Substitutions in an antibody Fv against a Pseudomonadota ATP-binding protein

Target, an ATP-binding protein from Pseudomonadota, possibly a single domain: MNIQIADITLHIDESLDAENRARIETAIRAVDGVVSVHAQTDRPHLMIVGYNPEKTSSAAILEAATAQGIHAELIGL

Starting Fv, numbered sequentially along each chain: VH: DVHLQESGPGLVKPSQSLSLTCYVTGYSITSDYAWTWIRQFPGNKLEWMGYIIDDGRTNYNPSLKNRISITRDTSKNQFFLKLNSVTAEDTASYYCAAKYYPKRPSKHYWGQGTTLTVSS VL: QIVLTQSPAIMSASPGEKVTLTCSASSTVSSSHLYWYQQKPGSSPKLWIYSASNLASGVPARFSGSGSGTSYSLTISSLEAEDGASYFCHQGNTNPPTFGGGTKLEIK

Folding the sequences together gives this model.
């Protein structure tokens, strides 16, 4: 059984401190099918999310972020 | 306003690679846009192909992932499409586009398109 | 991927008529990521409606958009000759982004 992992990048409008960033990352990681959440220190408004598209979608990942009360969008979609 | 212009129309033989250039003016290609390729087949069906963003990360349509490459040259303010192993099914009009991503309303700019024909 | 279905593929109407174009999605699309494009022959698509109901810059007020979930529509309250074009719905909710097959609106 081969699992293909998809990547998507979110842009978050707000400037998040470390506590709020960790909260958003935790919410995204809790989505069934998400395998990774990464942010680079030099790109604090971007989050790169790896996920199994057979289990979840970019829409569900976006909702997990915005449900935390921040404004976000999927890049390029 | 961002202005986008694709390279001219081309004829490519099956099994070769197509290469297209998007010339960008009005904004730097390092700006907060997704620098995007979209194609339109005969019969008008549109397909999103993928993008490259300011830090060089790409996102590709899964249907093309093994054949597509999107790159950029920031010194020339250009981005590029390469599609390998083309067949007649790749005959289409190819558009480059810029989609602003930090906030709404989204700003969407499209080039005028260039036709590519895959024929023996 | 999300399939967007637009029916009918071709529609004819006379100036002054009310026209409604539909877009049906195979699964839920957030209205904030539902778009409509207008394309005239020989031209690239132009953003017409964003976030399901907001008119893009320069779009006449006779246009409106509505819908949610899996059902969206574009309405022209009183058709003008210049409105003849193909109209595409587009979702940016789920990767890969997809387009409907379009409705070609022909003016009688």
């Amino acid at each position: 059984m081969n699992i293909q992992i998809a990547d998507i990048t979110l842009h978050i409008d707000e400037s998040l401190d470390a506590e709020n960033r960790a909260r958003i990352e935790t919410a995204i990681r809790a989505v069934d099918g998400v395998v990774s959440v990464h942010a680079q220190t030099d790109r604090p408004h971007l989050m790169i999310v790896g996920y199994n598209p057979e289990k979840t979608s970019s829409a569900a990942i976006l909702e997990a972020a915005t449900a935390q009360g921040i404004h976000a969008e999927l890049i390029g979609l | 306003d961002v202005h986008l212009q694709e390279s001219g129309p081309g004829l490519v033989k099956p099994s070769q690679s197509l290469s297209l250039t998007c010339y960008v003016t009005g904004y730097s290609i390092t700006s907060d846009y997704a620098w995007t390729w979209i194609r339109q087949f005969p019969g008008n069906k549109l397909e999103w192909m993928g993008y490259i963003i300011d830090d060089g990360r790409t996102n590709y349509n899964p249907s093309l992932k093994n054949r597509i490459s999107i790159t950029r040259d920031t010194s020339k303010n250009q981005f590029f499409l390469k599609l390998n192993s083309v067949t007649a099914e790749d005959t289409a009009s190819y558009y480059c586009a810029a989609k602003y991503y930090p906030k709404r309303p989204s700003k969407h700019y499209w080039g005028q398109g260039t036709t590519l024909t895959v024929s023996s | 991927q999300i399939v967007l279905t637009q029916s009918p593929a071709i529609m004819s109407a006379s100036p002054g008529e009310k026209v409604t174009l539909t877009c049906s999605a195979s699964s839920t699309v957030s209205s904030s990521h539902l778009y409509w494009y207008q394309q005239k022959p020989g031209s690239s698509p132009k953003l017409w409606i964003y976030s399901a109901s907001n008119l893009a810059s320069g779009v006449p007020a006779r246009f409106s958009g509505s819908g949610s979930g899996t059902s969206y529509s574009l309405t022209i309250s009183s058709l003008e000759a210049e409105d003849g074009a193909s109209y595409f719905c587009h979702q940016g909710n789920t990767n890969p982004p997809t387009f409907g097959g379009g409705t070609k609106l022909e003016i009688k």

Structures here are computed, and every statement about binding is a prediction drawn from them, not a measurement.

1. Introduced into the binder, light-chain N95P lowers the predicted affinity. Asn95, in CDR-L3, hydrogen-bonds through its backbone to target Ser58 and rests against target Leu77. Proline lacks both an amide side chain and a backbone NH, and either loss could matter, but the variant yields no reliable complex to inspect.

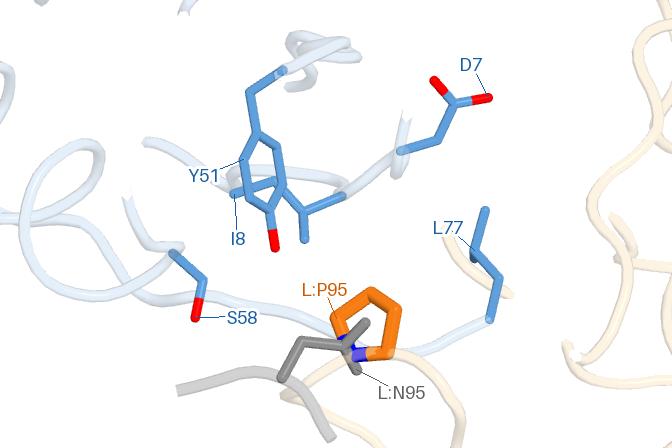
Light-chain N95P near target Ser58 and Leu77, with the old side chain gray, the new one orange and target residues blue. Each close-up shows one of several predicted models, with close polar atoms joined by dashes; some don't hold up in repeat predictions, and the text doesn't count them.

2. Heavy-chain Y101E renders the binder less sticky in the model. The CDR-H3 tyrosine lies against target strand residues His11 and Ile75. Glutamate cannot be modelled in a convincing complex, plausibly because a carboxylate replaces the ring that covers this partly nonpolar surface.

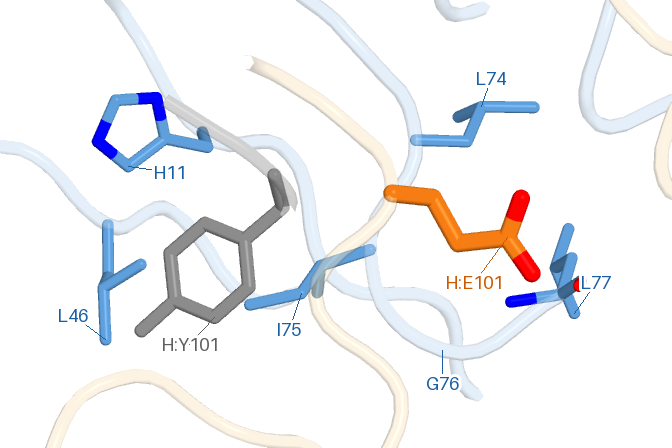
Heavy-chain Y101E with target His11 and Ile75.

3. Light-chain G92D makes predicted binding weaker. Gly92, in CDR-L3, only grazes target Leu74 and Leu77. With aspartate the binding mode becomes uncertain, perhaps because there is little room for a charged side chain beside these leucines.

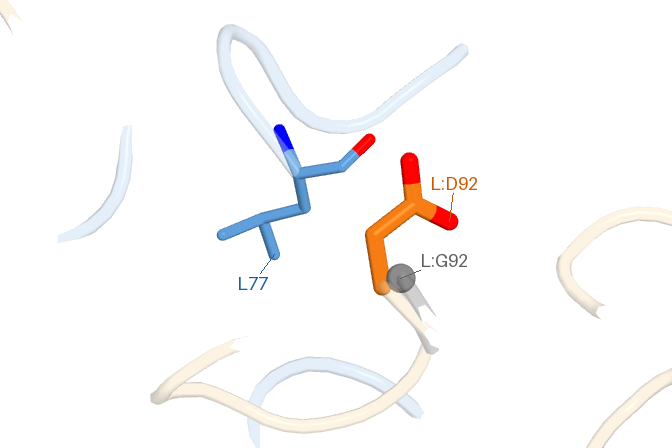
Light-chain G92D laid onto the parent's pose, near target Leu77.

4. For heavy-chain I53G, the computed verdict is an equivalent binder. Ile53, in CDR-H2, just brushes target Leu46 and Ile75, and glycine makes no lasting contact. Light-chain His33 gains a hydrogen bond to the backbone of target Leu74. The isoleucine seems to contribute little here, but the parent sequence stands.

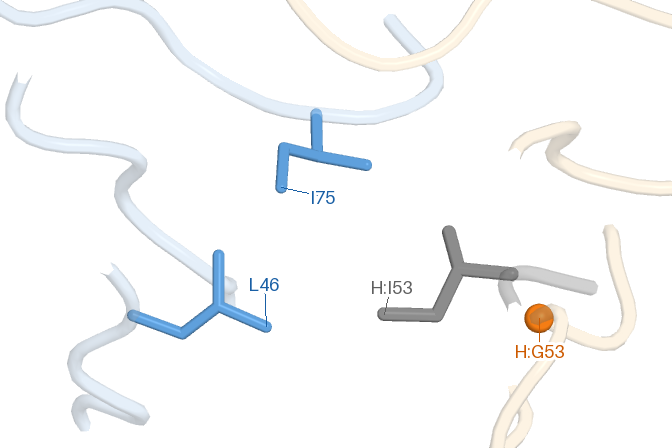
Heavy-chain I53G with target Leu46 and Ile75.

5. Set against the parent sequence, light-chain T94W is predicted to bind far better. The CDR-L3 threonine scarcely reaches the target, whereas tryptophan settles against target Ser57 and Ala59, at the start of a helix. Their small side chains probably leave room for the broad indole ring. Heavy-chain Lys103 also gains a salt bridge to target Asp13, although heavy-chain Tyr51 loses its hydrogen bond to the backbone of target Ile75. T94W is carried forward.

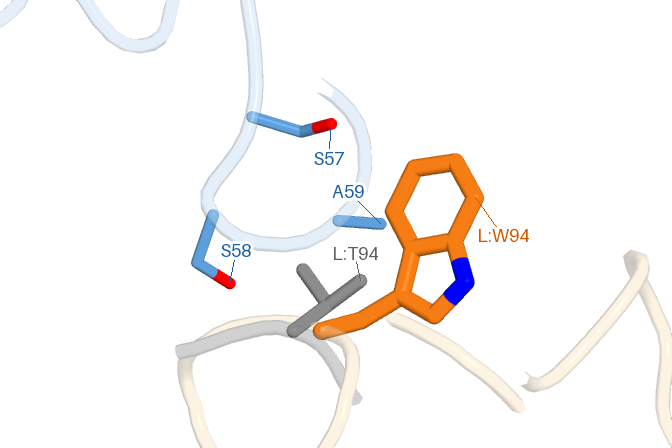
Light-chain T94W with target Ser57, Ser58 and Ala59.

6. The heavy-chain Y101T variant is expected to associate far less readily than the parent sequence. Tyr101 now covers target Glu73 as well as His11 and Ile75, and threonine gives no dependable complex. Since this neutral residue fares poorly, as glutamate does, the likely common cause is loss of the large ring.

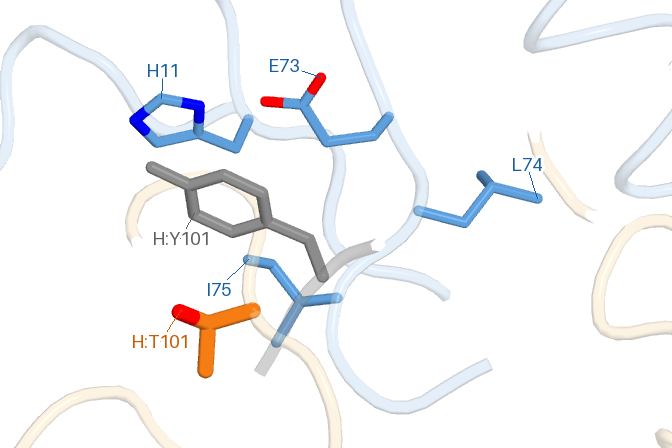
Heavy-chain Y101T laid onto the parent's pose, near target His11, Glu73 and Ile75.

7. Placed in the binder, heavy-chain D54E roughly conserves the predicted affinity. Asp54, in CDR-H2, forms a salt bridge with target loop residue Arg43. Glutamate keeps the bridge and adds packing against the arginine, while heavy-chain Lys103 slips off target Glu73. Either acid appears able to reach this flexible partner, and aspartate stays.

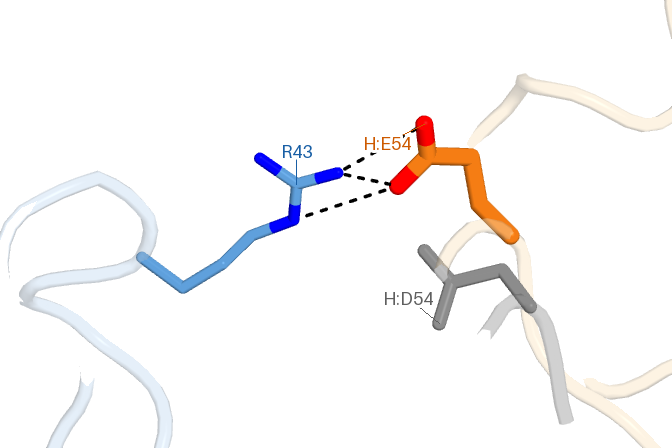
Heavy-chain D54E with target Arg43.

8. Light-chain Y35T leaves the modelled binder stickier toward the target. Tyr35, in CDR-L1, has only a glancing contact with target Leu77, and threonine has no persistent one. Elsewhere, heavy-chain Arg57 gains a hydrogen bond to target Thr9, and heavy-chain Lys103 loses packing on target Asp13 and Glu73. These contacts do not clearly explain the gain. Y35T joins the parent sequence.

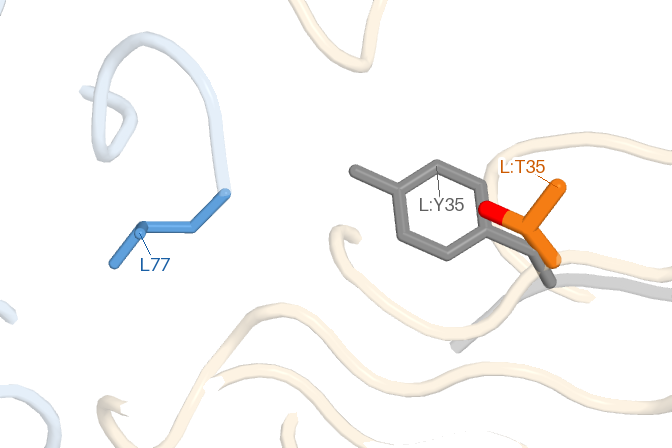
Light-chain Y35T near target Leu77.

9. Heavy-chain T30K + Y51F + D54E + Y100H makes computed binding far weaker. In the parent, Thr30 skims target Arg43 and Asp54 pairs with it. Heavy-chain Tyr51 hydrogen-bonds to the backbone of target Ile75, while Tyr100 rests on that residue and shares a backbone hydrogen bond with target Gly76. No credible complex emerges. D54E is tolerated alone, so suspicion falls on the lost Tyr51 hydroxyl, the smaller ring at 100 or a lysine near an arginine, but their effects cannot be separated.

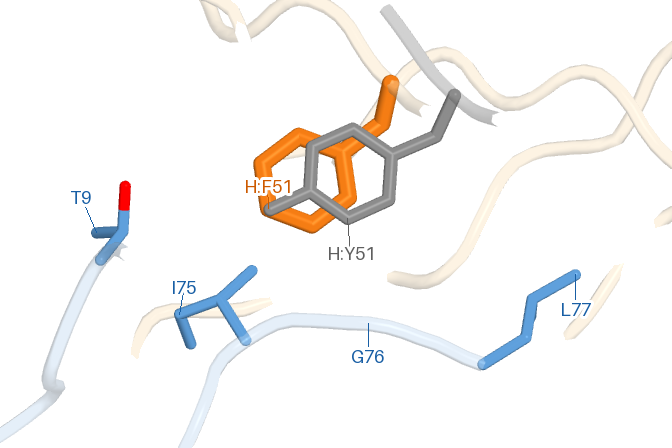
Heavy-chain Y51F with target Thr9, Ile75, Gly76 and Leu77.

10. For light-chain N95Y, the predicted verdict is a severely impaired binder. In this parent, Asn95 nestles against target Ile8 and Leu77 and hydrogen-bonds to target Tyr51. Tyrosine keeps the Ile8 contact and the backbone bond to target Ser58, but gives up the other interactions as contacts shift elsewhere. Taken with the proline result, this suggests a site fitted to a compact polar side chain.

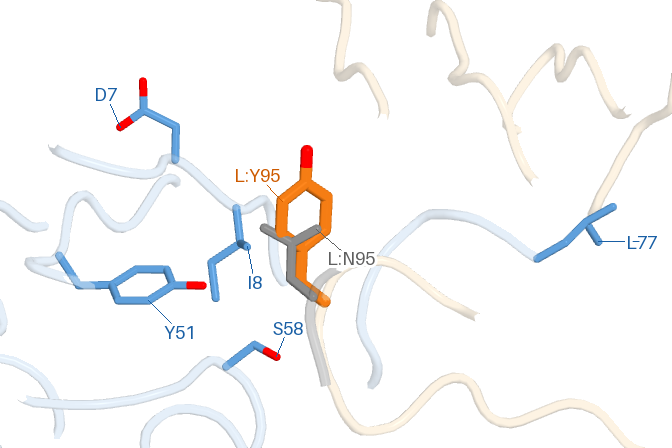
Light-chain N95Y with target Ile8, Tyr51, Ser58 and Leu77.

11. Compared with the parent sequence, heavy-chain R57I is predicted to bind about equally. Isoleucine at this CDR-H2 position preserves arginine's packing on target Ile48 but drops the hydrogen bond to target Thr9. The salt bridge to target Arg43 passes from heavy-chain Asp54 to Asp55. Nonpolar contact seems sufficient at 57, though the substitution is not adopted on its own.

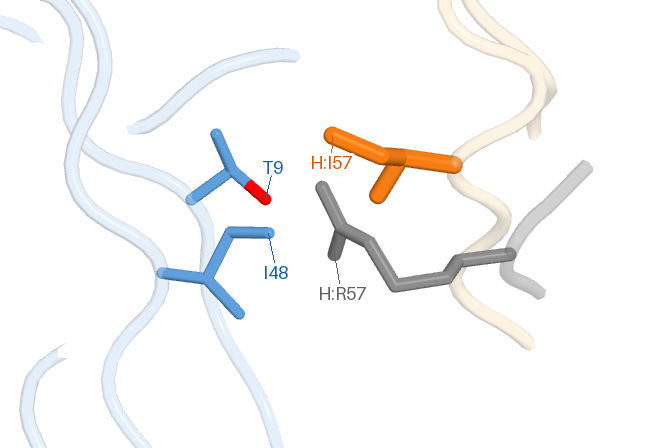
Heavy-chain R57I with target Thr9 and Ile48.

12. The variant with heavy-chain Y100P + Y101W and light-chain N93D + P97F is expected to associate far less readily. The substitutions remove the tyrosines lying on target Ile75, put a charge where Asn93 meets target Ser58 and Ala59, and enlarge the residue against target Leu77. Proline may also disturb the backbone bond from position 100 to target Gly76. The complex cannot be placed with confidence, and no single substitution can be blamed.

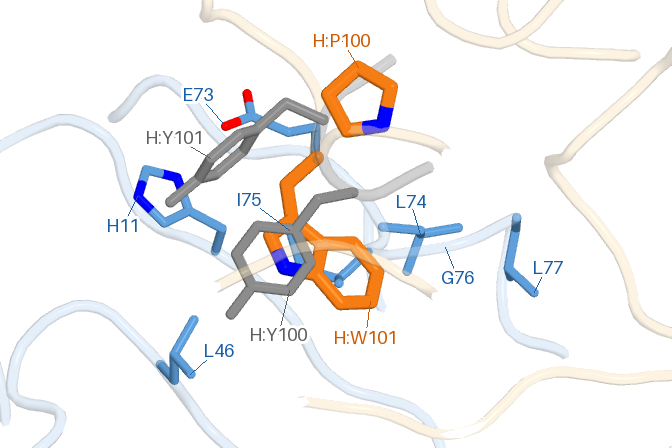
Heavy-chain Y100P + Y101W laid onto the parent's pose, near target His11, Ile75 and Gly76.

13. Introduced together, heavy-chain D55Y + R57I + H108R and light-chain N93Y improve the predicted affinity. Light-chain Tyr93 retains asparagine's backbone bonds to target Ser58 and Ala59, and extends along the helix to pack against Leu62 and Glu63, hydrogen-bonding to the latter. Heavy-chain Tyr55 trades a hydrogen bond to target Gln40 for packing on target Arg43 and Leu46, and the Asp54 salt bridge disappears. Ile57 stays on target Ile48, while position 108 remains out of steady contact. The added rings are plausible contributors, since R57I alone is neutral, but neither is tested separately. The whole set is carried forward.

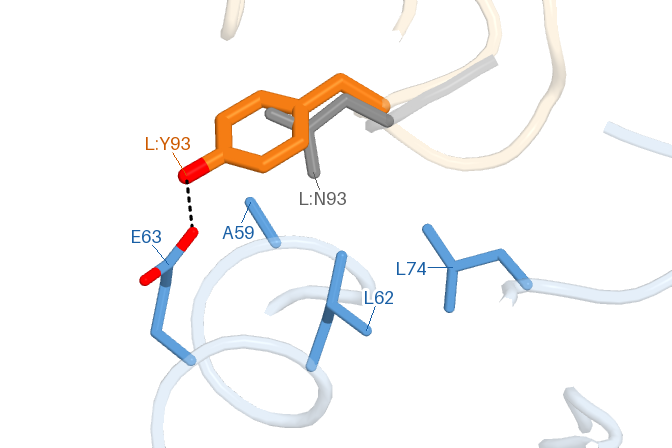
Light-chain N93Y with target Ala59, Leu62 and Glu63.

14. Heavy-chain D54W renders the binder less sticky by prediction. Asp54 has no stable contact in this parent. Tryptophan reaches target Arg43 and Leu46, but heavy-chain Tyr55 loses those same partners and heavy-chain Ile53 leaves target Ile75. The neighbouring rings appear to compete for one patch, and a new salt bridge from heavy-chain Asp32 to Arg43 does not compensate.

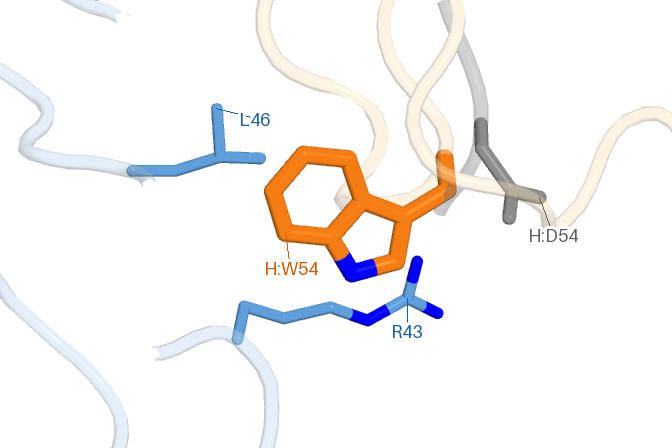
Heavy-chain D54W with target Arg43 and Leu46.

15. Light-chain P97R makes modelled binding far weaker. Pro97, in CDR-L3, sits against target Leu77. Arginine instead hydrogen-bonds to the backbone of target Leu74, Ile75 and Gly76, but existing bonds break: heavy-chain Trp48 to target Gly76, light-chain Tyr93 to target Ala59, and light-chain Asn95 to target Tyr51. The long charged side chain probably wins its contacts by distorting the surrounding fit.

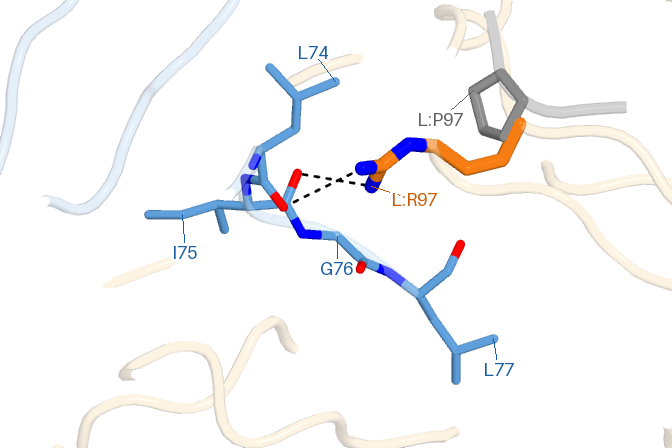
Light-chain P97R with target Leu74, Ile75, Gly76 and Leu77.

Design 13 is the best overall, with a confidently modelled interface and far stronger predicted binding than the start. It carries light-chain Y35T + N93Y + T94W and heavy-chain D55Y + R57I + H108R.

Final sequence: VH: DVHLQESGPGLVKPSQSLSLTCYVTGYSITSDYAWTWIRQFPGNKLEWMGYIIDYGITNYNPSLKNRISITRDTSKNQFFLKLNSVTAEDTASYYCAAKYYPKRPSKRYWGQGTTLTVSS VL: QIVLTQSPAIMSASPGEKVTLTCSASSTVSSSHLTWYQQKPGSSPKLWIYSASNLASGVPARFSGSGSGTSYSLTISSLEAEDGASYFCHQGYWNPPTFGGGTKLEIK

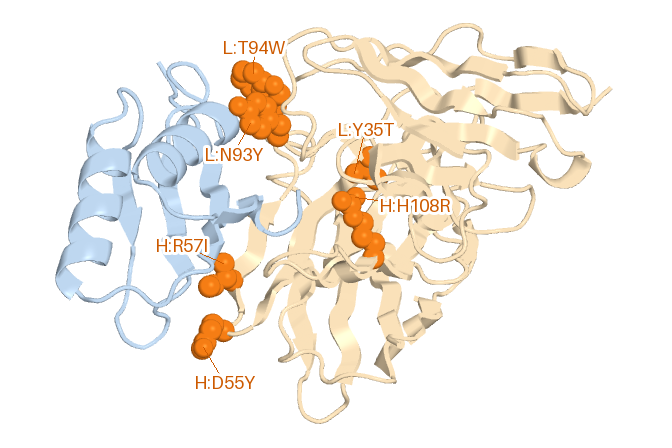
The final complex, with the target pale blue, the binder pale orange and side chains that differ from the start as orange spheres.

The predictions favor a binder that encloses the target's terminal Ile75, Gly76 and Leu77. Heavy-chain Trp48, Tyr51 and Lys99 hydrogen-bond to this backbone, and heavy-chain Tyr101 supplies a ring across target His11 and Ile75. Around Leu77, compact light-chain residues are preferred: glycine at 92, asparagine at 95 and proline at 97, with threonine over tyrosine at 35.

Aromatic bulk is favored where the target offers open surface, most clearly light-chain Trp94 over target Ser57 and Ala59. Light-chain Tyr93 along the helix and heavy-chain Tyr55 on target Arg43 and Leu46 have support only as part of a group. Heavy-chain 57 can meet target Ile48 with either arginine or isoleucine.

The models disfavor replacing heavy-chain Tyr101 with a small or acidic residue, bringing charge or bulk into the light-chain positions around Leu77, and crowding heavy-chain Tyr55 with a ring at 54. New contacts are a poor bargain when they displace those already holding the target.